Mutating a nanobody against a bacterial glutathione S-transferase

Target, bacterial glutathione S-transferase: MHKLTLTYFDFPGGRGEASRLALHIAGVDWTDNRVKRDDWTALKPTTPFGGLPTLEVQGQGVLSQSNAILSYIGRQYGLMPFDPFEAARHVAVMNAVEELRAQANATGRKDEEKKRAAREAFAAGYFARWTGHLTRQIRGPFIGGDELSVADLKVYVAMHSYREGVYDHIPANVLDPFPAIASLMQDVEVYPGVAEWRG

Starting nanobody, numbered sequentially along the chain: QVQLQESGGGLVQAGGSLRLSCAASGSTSDINYMGWYRQAPGKEREFVAGIYRGGRTSYADSVKGRFTISRDNDTVYLQMNSLKPEDTAVYYCAALVLSISRGGGGYNYWGQGTQVTVSS

All structures and binding changes described here are computed predictions, not laboratory measurements.

Round 1. How does G104Y affect predicted binding to the target?

Result: Predicted binding suffers badly. In the starting design, our first baseline, Gly104 of the nanobody's CDR3 loop only grazes the target's Met80, Pro81, Phe82 and Glu147. With tyrosine there, the complex cannot be modelled reliably. The loop may lie too close to the target to accommodate an aromatic ring. The baseline keeps Gly104.

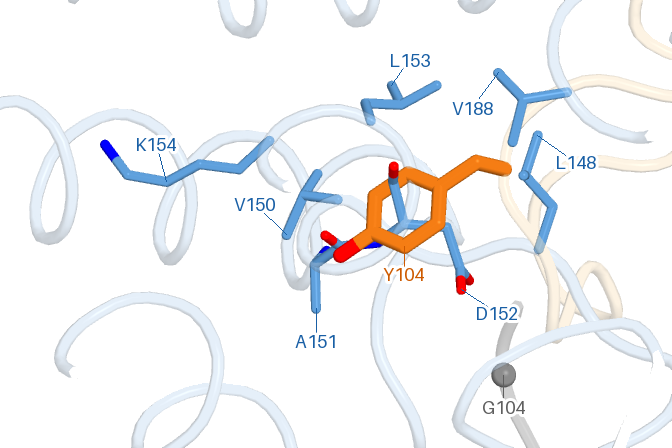
G104Y overlaid on the baseline pose near the target's Leu148, Val150, Leu153 and Lys154, with the old side chain gray, the new one orange and target residues blue. In every panel, a dashed line is a polar contact in that particular model; the text counts only contacts that most of the models share.

Round 2. Does the Y107K variant gain or lose predicted affinity compared with the baseline?

Result: It gains predicted affinity. Tyr107 in CDR3 rests against the target's Glu147 and hydrogen-bonds through its backbone to the target's Tyr191. Lysine keeps both contacts and adds a salt bridge to Glu147. Nearby, the nanobody's Gly105 trades a backbone hydrogen bond with the target's Gly78 for one with Glu147. Placing a positive charge beside an acidic side chain is the likely source of the gain, and Y107K joins the baseline.

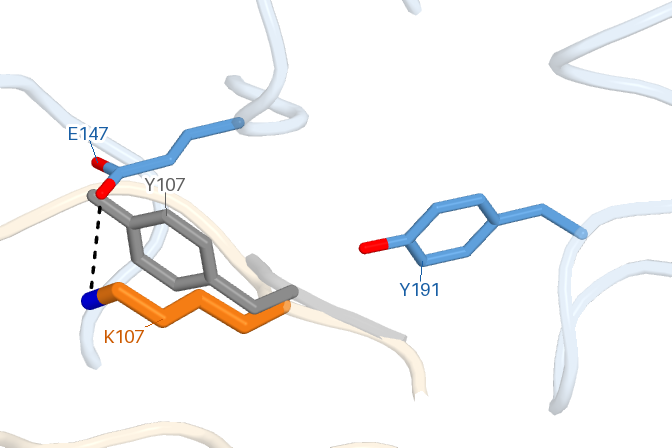
Y107K with the target's Glu147 and Tyr191.

Round 3. What is the predicted verdict on L96Y?

Result: Strongly detrimental in the prediction. Leu96, near the start of CDR3, nestles against the target's Tyr191, whereas the tyrosine variant yields no dependable binding arrangement. Tyrosine is longer and more rigid than leucine and ends in a polar hydroxyl, so it may not fit the same space. Leu96 stays.

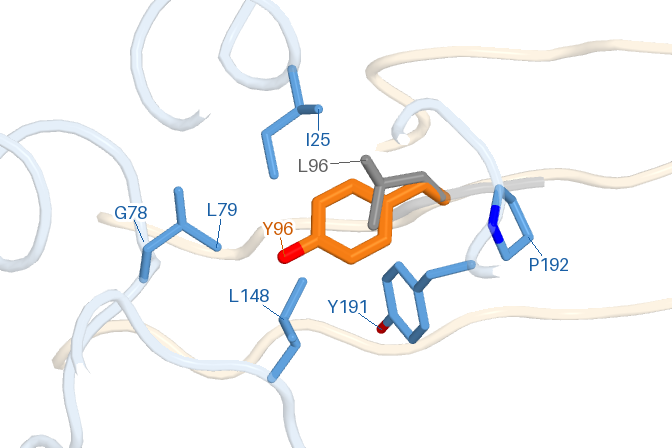
L96Y overlaid on the baseline pose, with the target's Ile25, Leu79, Leu148 and Tyr191.

Round 4. Is the G54N variant predicted to bind more strongly than the baseline?

Result: Yes, it is predicted to be stronger. Gly54 in CDR2 has no lasting contact with the target. Asparagine settles against the target's Gly27, forms a backbone-to-backbone hydrogen bond with it, and also hydrogen-bonds to the Val28 backbone and to Asp29. A short amide can both donate and accept hydrogen bonds, which appears to suit the polar groups along this target loop. G54N is carried forward alongside Y107K.

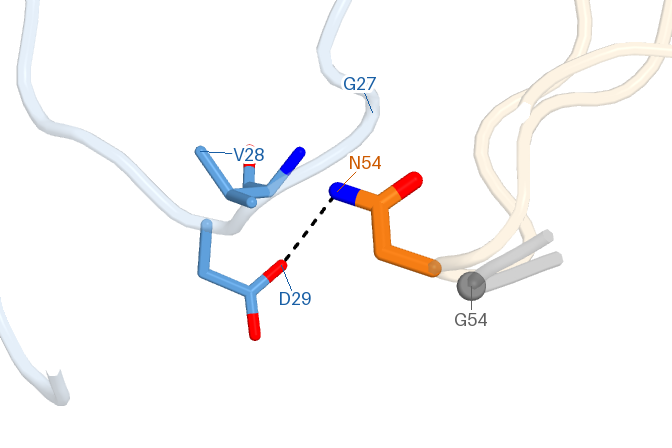
G54N with the target's Gly27, Val28 and Asp29.

Round 5. What does L96Y do to predicted binding now that Asn54 is present?

Result: Modelled binding again suffers severely. Leu96 still sits against the target's Tyr191 in the baseline, and replacing it again leaves no trustworthy complex. The added CDR2 contacts do not compensate, which suggests a local problem of fit. The baseline is unchanged.

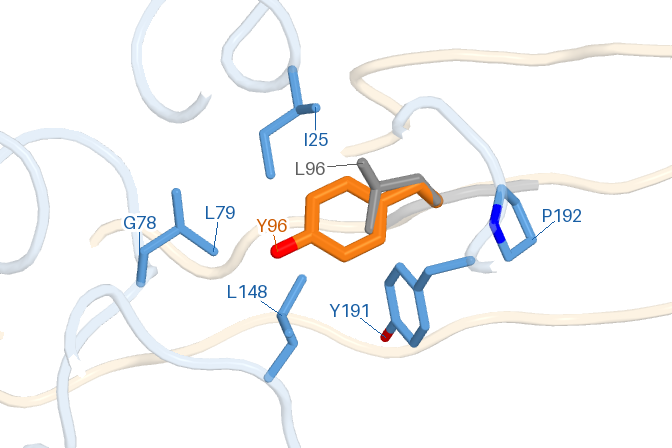
L96Y overlaid on the baseline pose, with the target's Ile25, Leu79, Tyr191 and Pro192.

Round 6. Does the Y52F variant gain or lose predicted affinity?

Result: Neither; predicted affinity is roughly conserved. Tyr52 in CDR2 lies against the target's His24, Ile25, Gly27 and Gly193, and hydrogen-bonds to His24, Glu196 and the Gly193 backbone. Phenylalanine loses those bonds but keeps the packing and extends it to Glu196. The nanobody's Ser58 picks up a hydrogen bond to Glu196, while Asn54 loses its backbone bond to Gly27. The ring therefore seems to matter more than its hydroxyl. The baseline retains Tyr52.

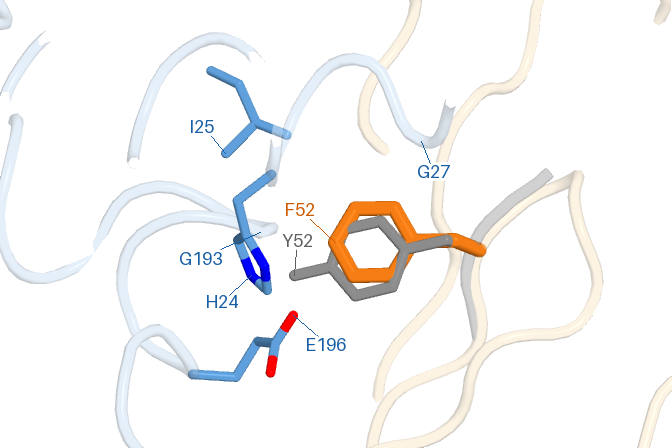
Y52F with the target's His24, Ile25, Gly27, Gly193 and Glu196.

Round 7. What is the predicted verdict on Y52K and N54K together?

Result: The pair is predicted to be highly detrimental. The mutations replace both the ring at nanobody position 52 and the amide that bonds to the target's Gly27, Val28 and Asp29, and no convincing complex emerges. Lysine might seem a good partner for the target's Glu196 or Asp29, but a long, flexible chain probably mimics neither a flat ring nor a compact amide. The two effects cannot be separated here, and neither mutation is kept.

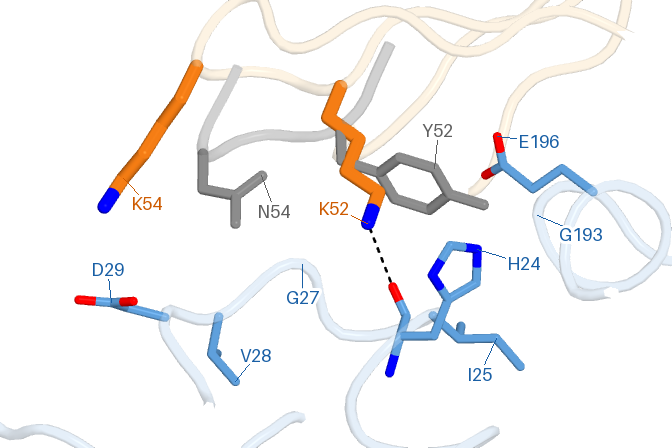
Y52K and N54K with the target's His24, Ile25, Gly27, Val28, Asp29 and Glu196.

Round 8. Is the N54R variant a stronger predicted binder than the baseline?

Result: No, it is predicted to be much weaker. Arginine gives up all the hydrogen bonds that Asn54 makes to the target's Gly27, Val28 and Asp29, and merely leans on the target's Met1 and Val28. No salt bridge to Asp29 appears, perhaps because arginine is too long to place its charge there. Asn54 remains.

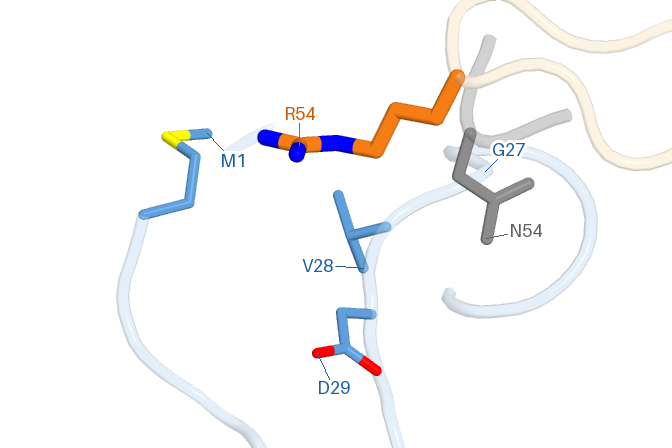
N54R with the target's Met1, Gly27, Val28 and Asp29.

Round 9. How does N108L affect predicted binding?

Result: Predicted binding suffers. Asn108 in CDR3 contacts the target's Tyr191 and Pro192, with a backbone hydrogen bond to Tyr191. Leucine touches the same residues but loses that bond. The nanobody also loses the Lys107 backbone bond to Tyr191, the Tyr37 bond to the target's Gly193 backbone, and the contact between Ile100 and the target's Tyr77. Since a side-chain swap costs backbone bonds, asparagine may be helping to hold the loop in shape. N108L is dropped.

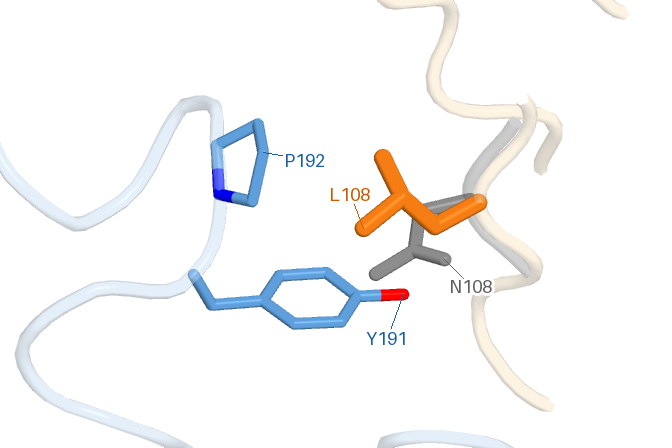
N108L with the target's Tyr191 and Pro192.

Round 10. Does a variant with S58K and G106A gain or lose predicted affinity?

Result: It gains affinity in the prediction. In CDR2, Ser58 rests against the target's Glu196, while its replacement, lysine, only brushes His24 and Glu196 and forms no salt bridge. In CDR3, Ala106 keeps glycine's backbone bonds to the target's Leu148 and Tyr191, loses the one to Gly78, and adds packing against Leu148 and Tyr191.

Elsewhere, the nanobody's Asn108 gains another hydrogen bond to Tyr191, and Tyr37 exchanges its bond to Gly193 for contact with Pro192. Tyr52 loses its bond to Glu196, and Leu98 its contact with the target's Ala26. The alanine methyl may fill a small gap, and lysine may complement the nearby negative charge, but neither mutation is tested alone. Both enter the baseline.

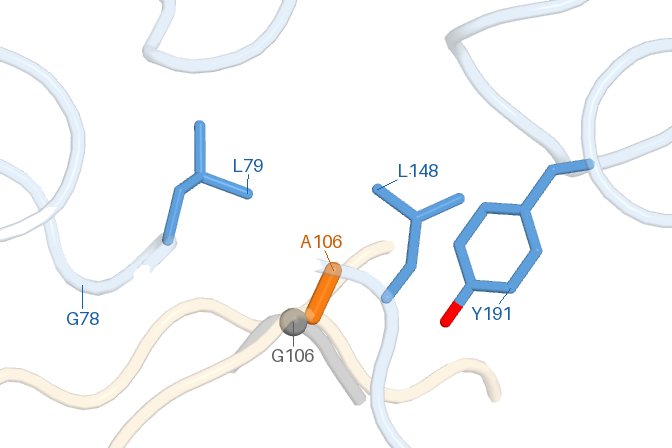
G106A with the target's Gly78, Leu79, Leu148 and Tyr191.

Round 11. What is the predicted verdict on N54R in this updated baseline?

Result: Detrimental to predicted binding, though less drastically than in round 8. The hydrogen bonds from Asn54 to the target's Gly27, Val28 and Asp29 vanish, and arginine contacts only Val28. In CDR3, Ser99 gains a backbone bond to the target's Gly78, but Ile100 loses contact with Gln76 and Asn108 loses a bond to Tyr191. Both arginine rounds suggest that well-placed hydrogen bonds count for more here than charge. Asn54 stays.

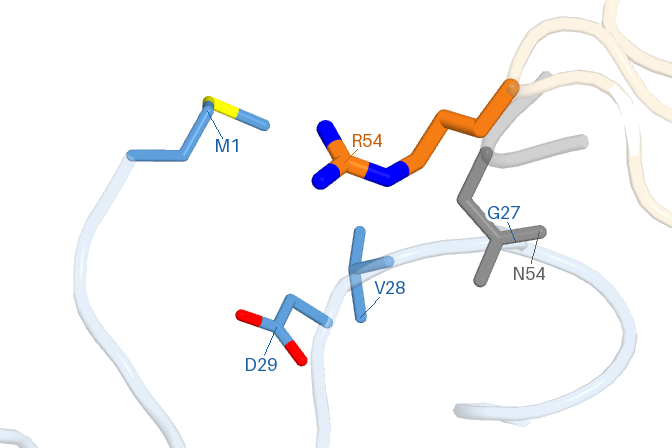
N54R beside the target's Met1, Gly27, Val28 and Asp29.

Round 12. Is the R102K variant expected to bind more strongly than the baseline?

Result: No, it is predicted to be about equivalent. Arginine and lysine at this CDR3 position both just skim the target's Phe82, although the nanobody's Leu98 regains contact with the target's Ala26. A swap that preserves charge at the edge of the interface probably has little to disturb. Arg102 is retained.

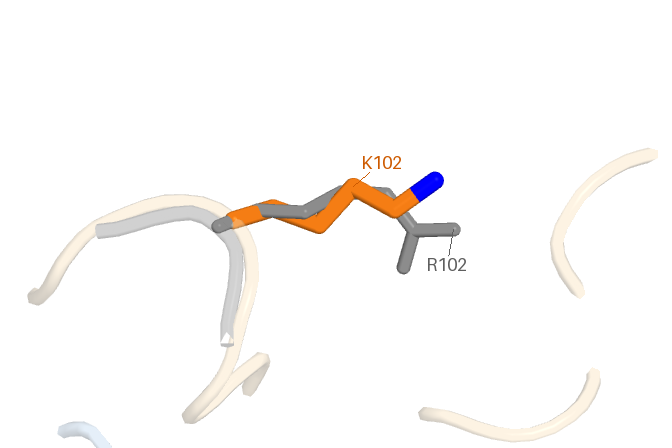
R102K, with no target residue near enough to be drawn.

Round 13. What effect does A106F have on predicted binding?

Result: Predicted binding falls sharply. Ala106 fits against the target's Leu148 and Tyr191 and bonds to both through its backbone. With phenylalanine, no reliable complex is found. This position accommodates glycine and alanine, so the likely problem is that a ring needs more room than the site offers. The baseline keeps Ala106.

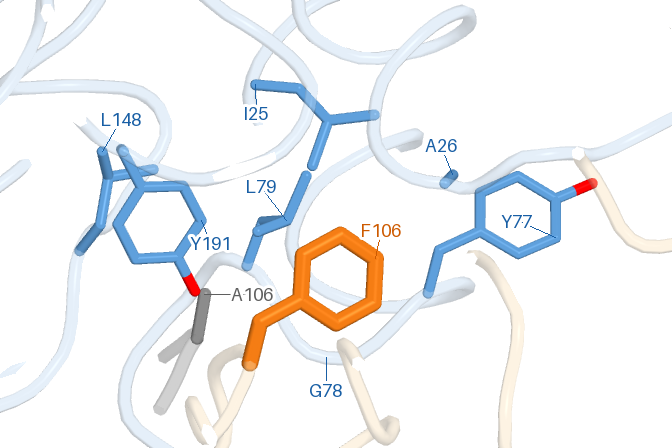
A106F overlaid on the baseline pose, with the target's Ile25, Tyr77, Leu79, Leu148 and Tyr191.

Round 14. Does a variant with S101E and G104A gain or lose predicted affinity?

Result: Neither; computed affinity stays about level. Both mutations lie in CDR3. Ser101 has no stable target contact, and glutamate only grazes the target's Phe82. Ala104 turns glycine's glancing contacts into packing against the target's Pro81 and Glu147, with a backbone hydrogen bond to Glu147. The nanobody's Gly103 gains a backbone bond to Phe82, but Ala106 loses its packing against Leu148 and Asn108 loses a bond to Tyr191. These gains and losses may simply cancel. Neither mutation is adopted.

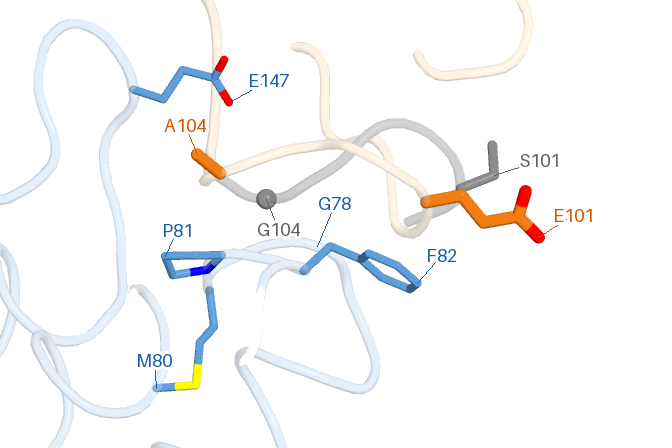
G104A and S101E with the target's Gly78, Met80, Pro81, Phe82 and Glu147.

Round 15. What is the predicted verdict on Y52V combined with S101E?

Result: Severely detrimental in the prediction. Valine loses all the contacts Tyr52 makes with the target's His24, Ile25 and Gly193, meeting Trp197 instead, while Glu101 again only brushes the target's Phe82. The nanobody's Asn54 loses bonds to Gly27 and Asp29, and Asn108 loses one to Tyr191. Lys58 gains a bond to the target's Glu196 backbone and Leu98 regains contact with Ala26. Losing the ring could plausibly unseat CDR2, but neither mutation is tested alone, so the cause remains uncertain. Both are discarded.

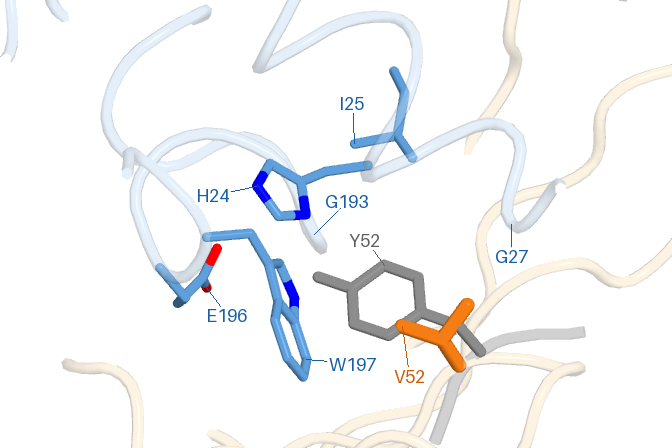
Y52V with the target's His24, Ile25, Gly27, Gly193, Glu196 and Trp197.

Which design comes out best overall?

It is the baseline from round 10, carrying G54N, S58K, G106A and Y107K. It is predicted to bind far better than the starting nanobody, though its modelled interface is only moderately certain.

Final nanobody: QVQLQESGGGLVQAGGSLRLSCAASGSTSDINYMGWYRQAPGKEREFVAGIYRNGRTKYADSVKGRFTISRDNDTVYLQMNSLKPEDTAVYYCAALVLSISRGGGAKNYWGQGTQVTVSS

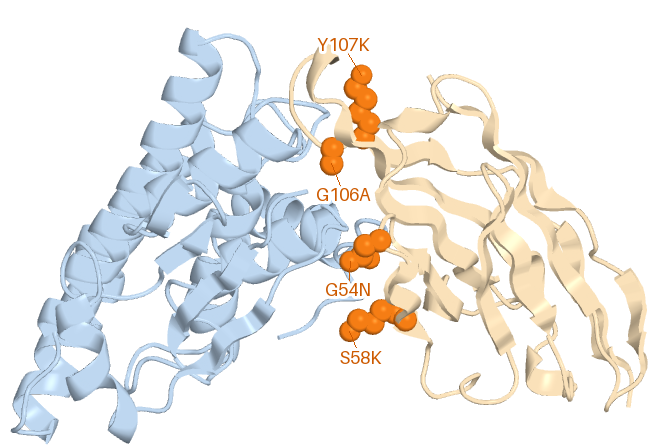
The final complex, with the target pale blue, the nanobody pale orange and the side chains that differ from the start as orange spheres.

What does this target want from a binder?

The predictions favor a close fit around the target's Tyr191 and Pro192. On the nanobody, that means a compact hydrophobic residue such as leucine at 96, a small residue at 106 and asparagine rather than leucine at 108, preserving the CDR3 backbone bonds to the target's Leu148 and Tyr191. The nanobody's Tyr33, Tyr37, Ala94 and Trp110 also contact Pro192 but are untested. Lysine at 107 supplies a salt bridge to the target's Glu147.

In CDR2, the predictions favor an aromatic ring at 52, with or without a hydroxyl, against the target's His24, Ile25 and Gly193, and asparagine at 54 to hydrogen-bond along the target's Gly27 to Asp29. Lysine at 58 is supported only in combination with Ala106, and positions 101 and 102 contribute little direct contact.

The predictions argue against aromatic bulk at nanobody positions 96, 104 and 106, against arginine at 54, and against the tested combinations that remove the ring at 52. A nearby acidic residue on the target does not by itself justify a positive side chain, which is most convincing where it forms a salt bridge while keeping the existing contacts.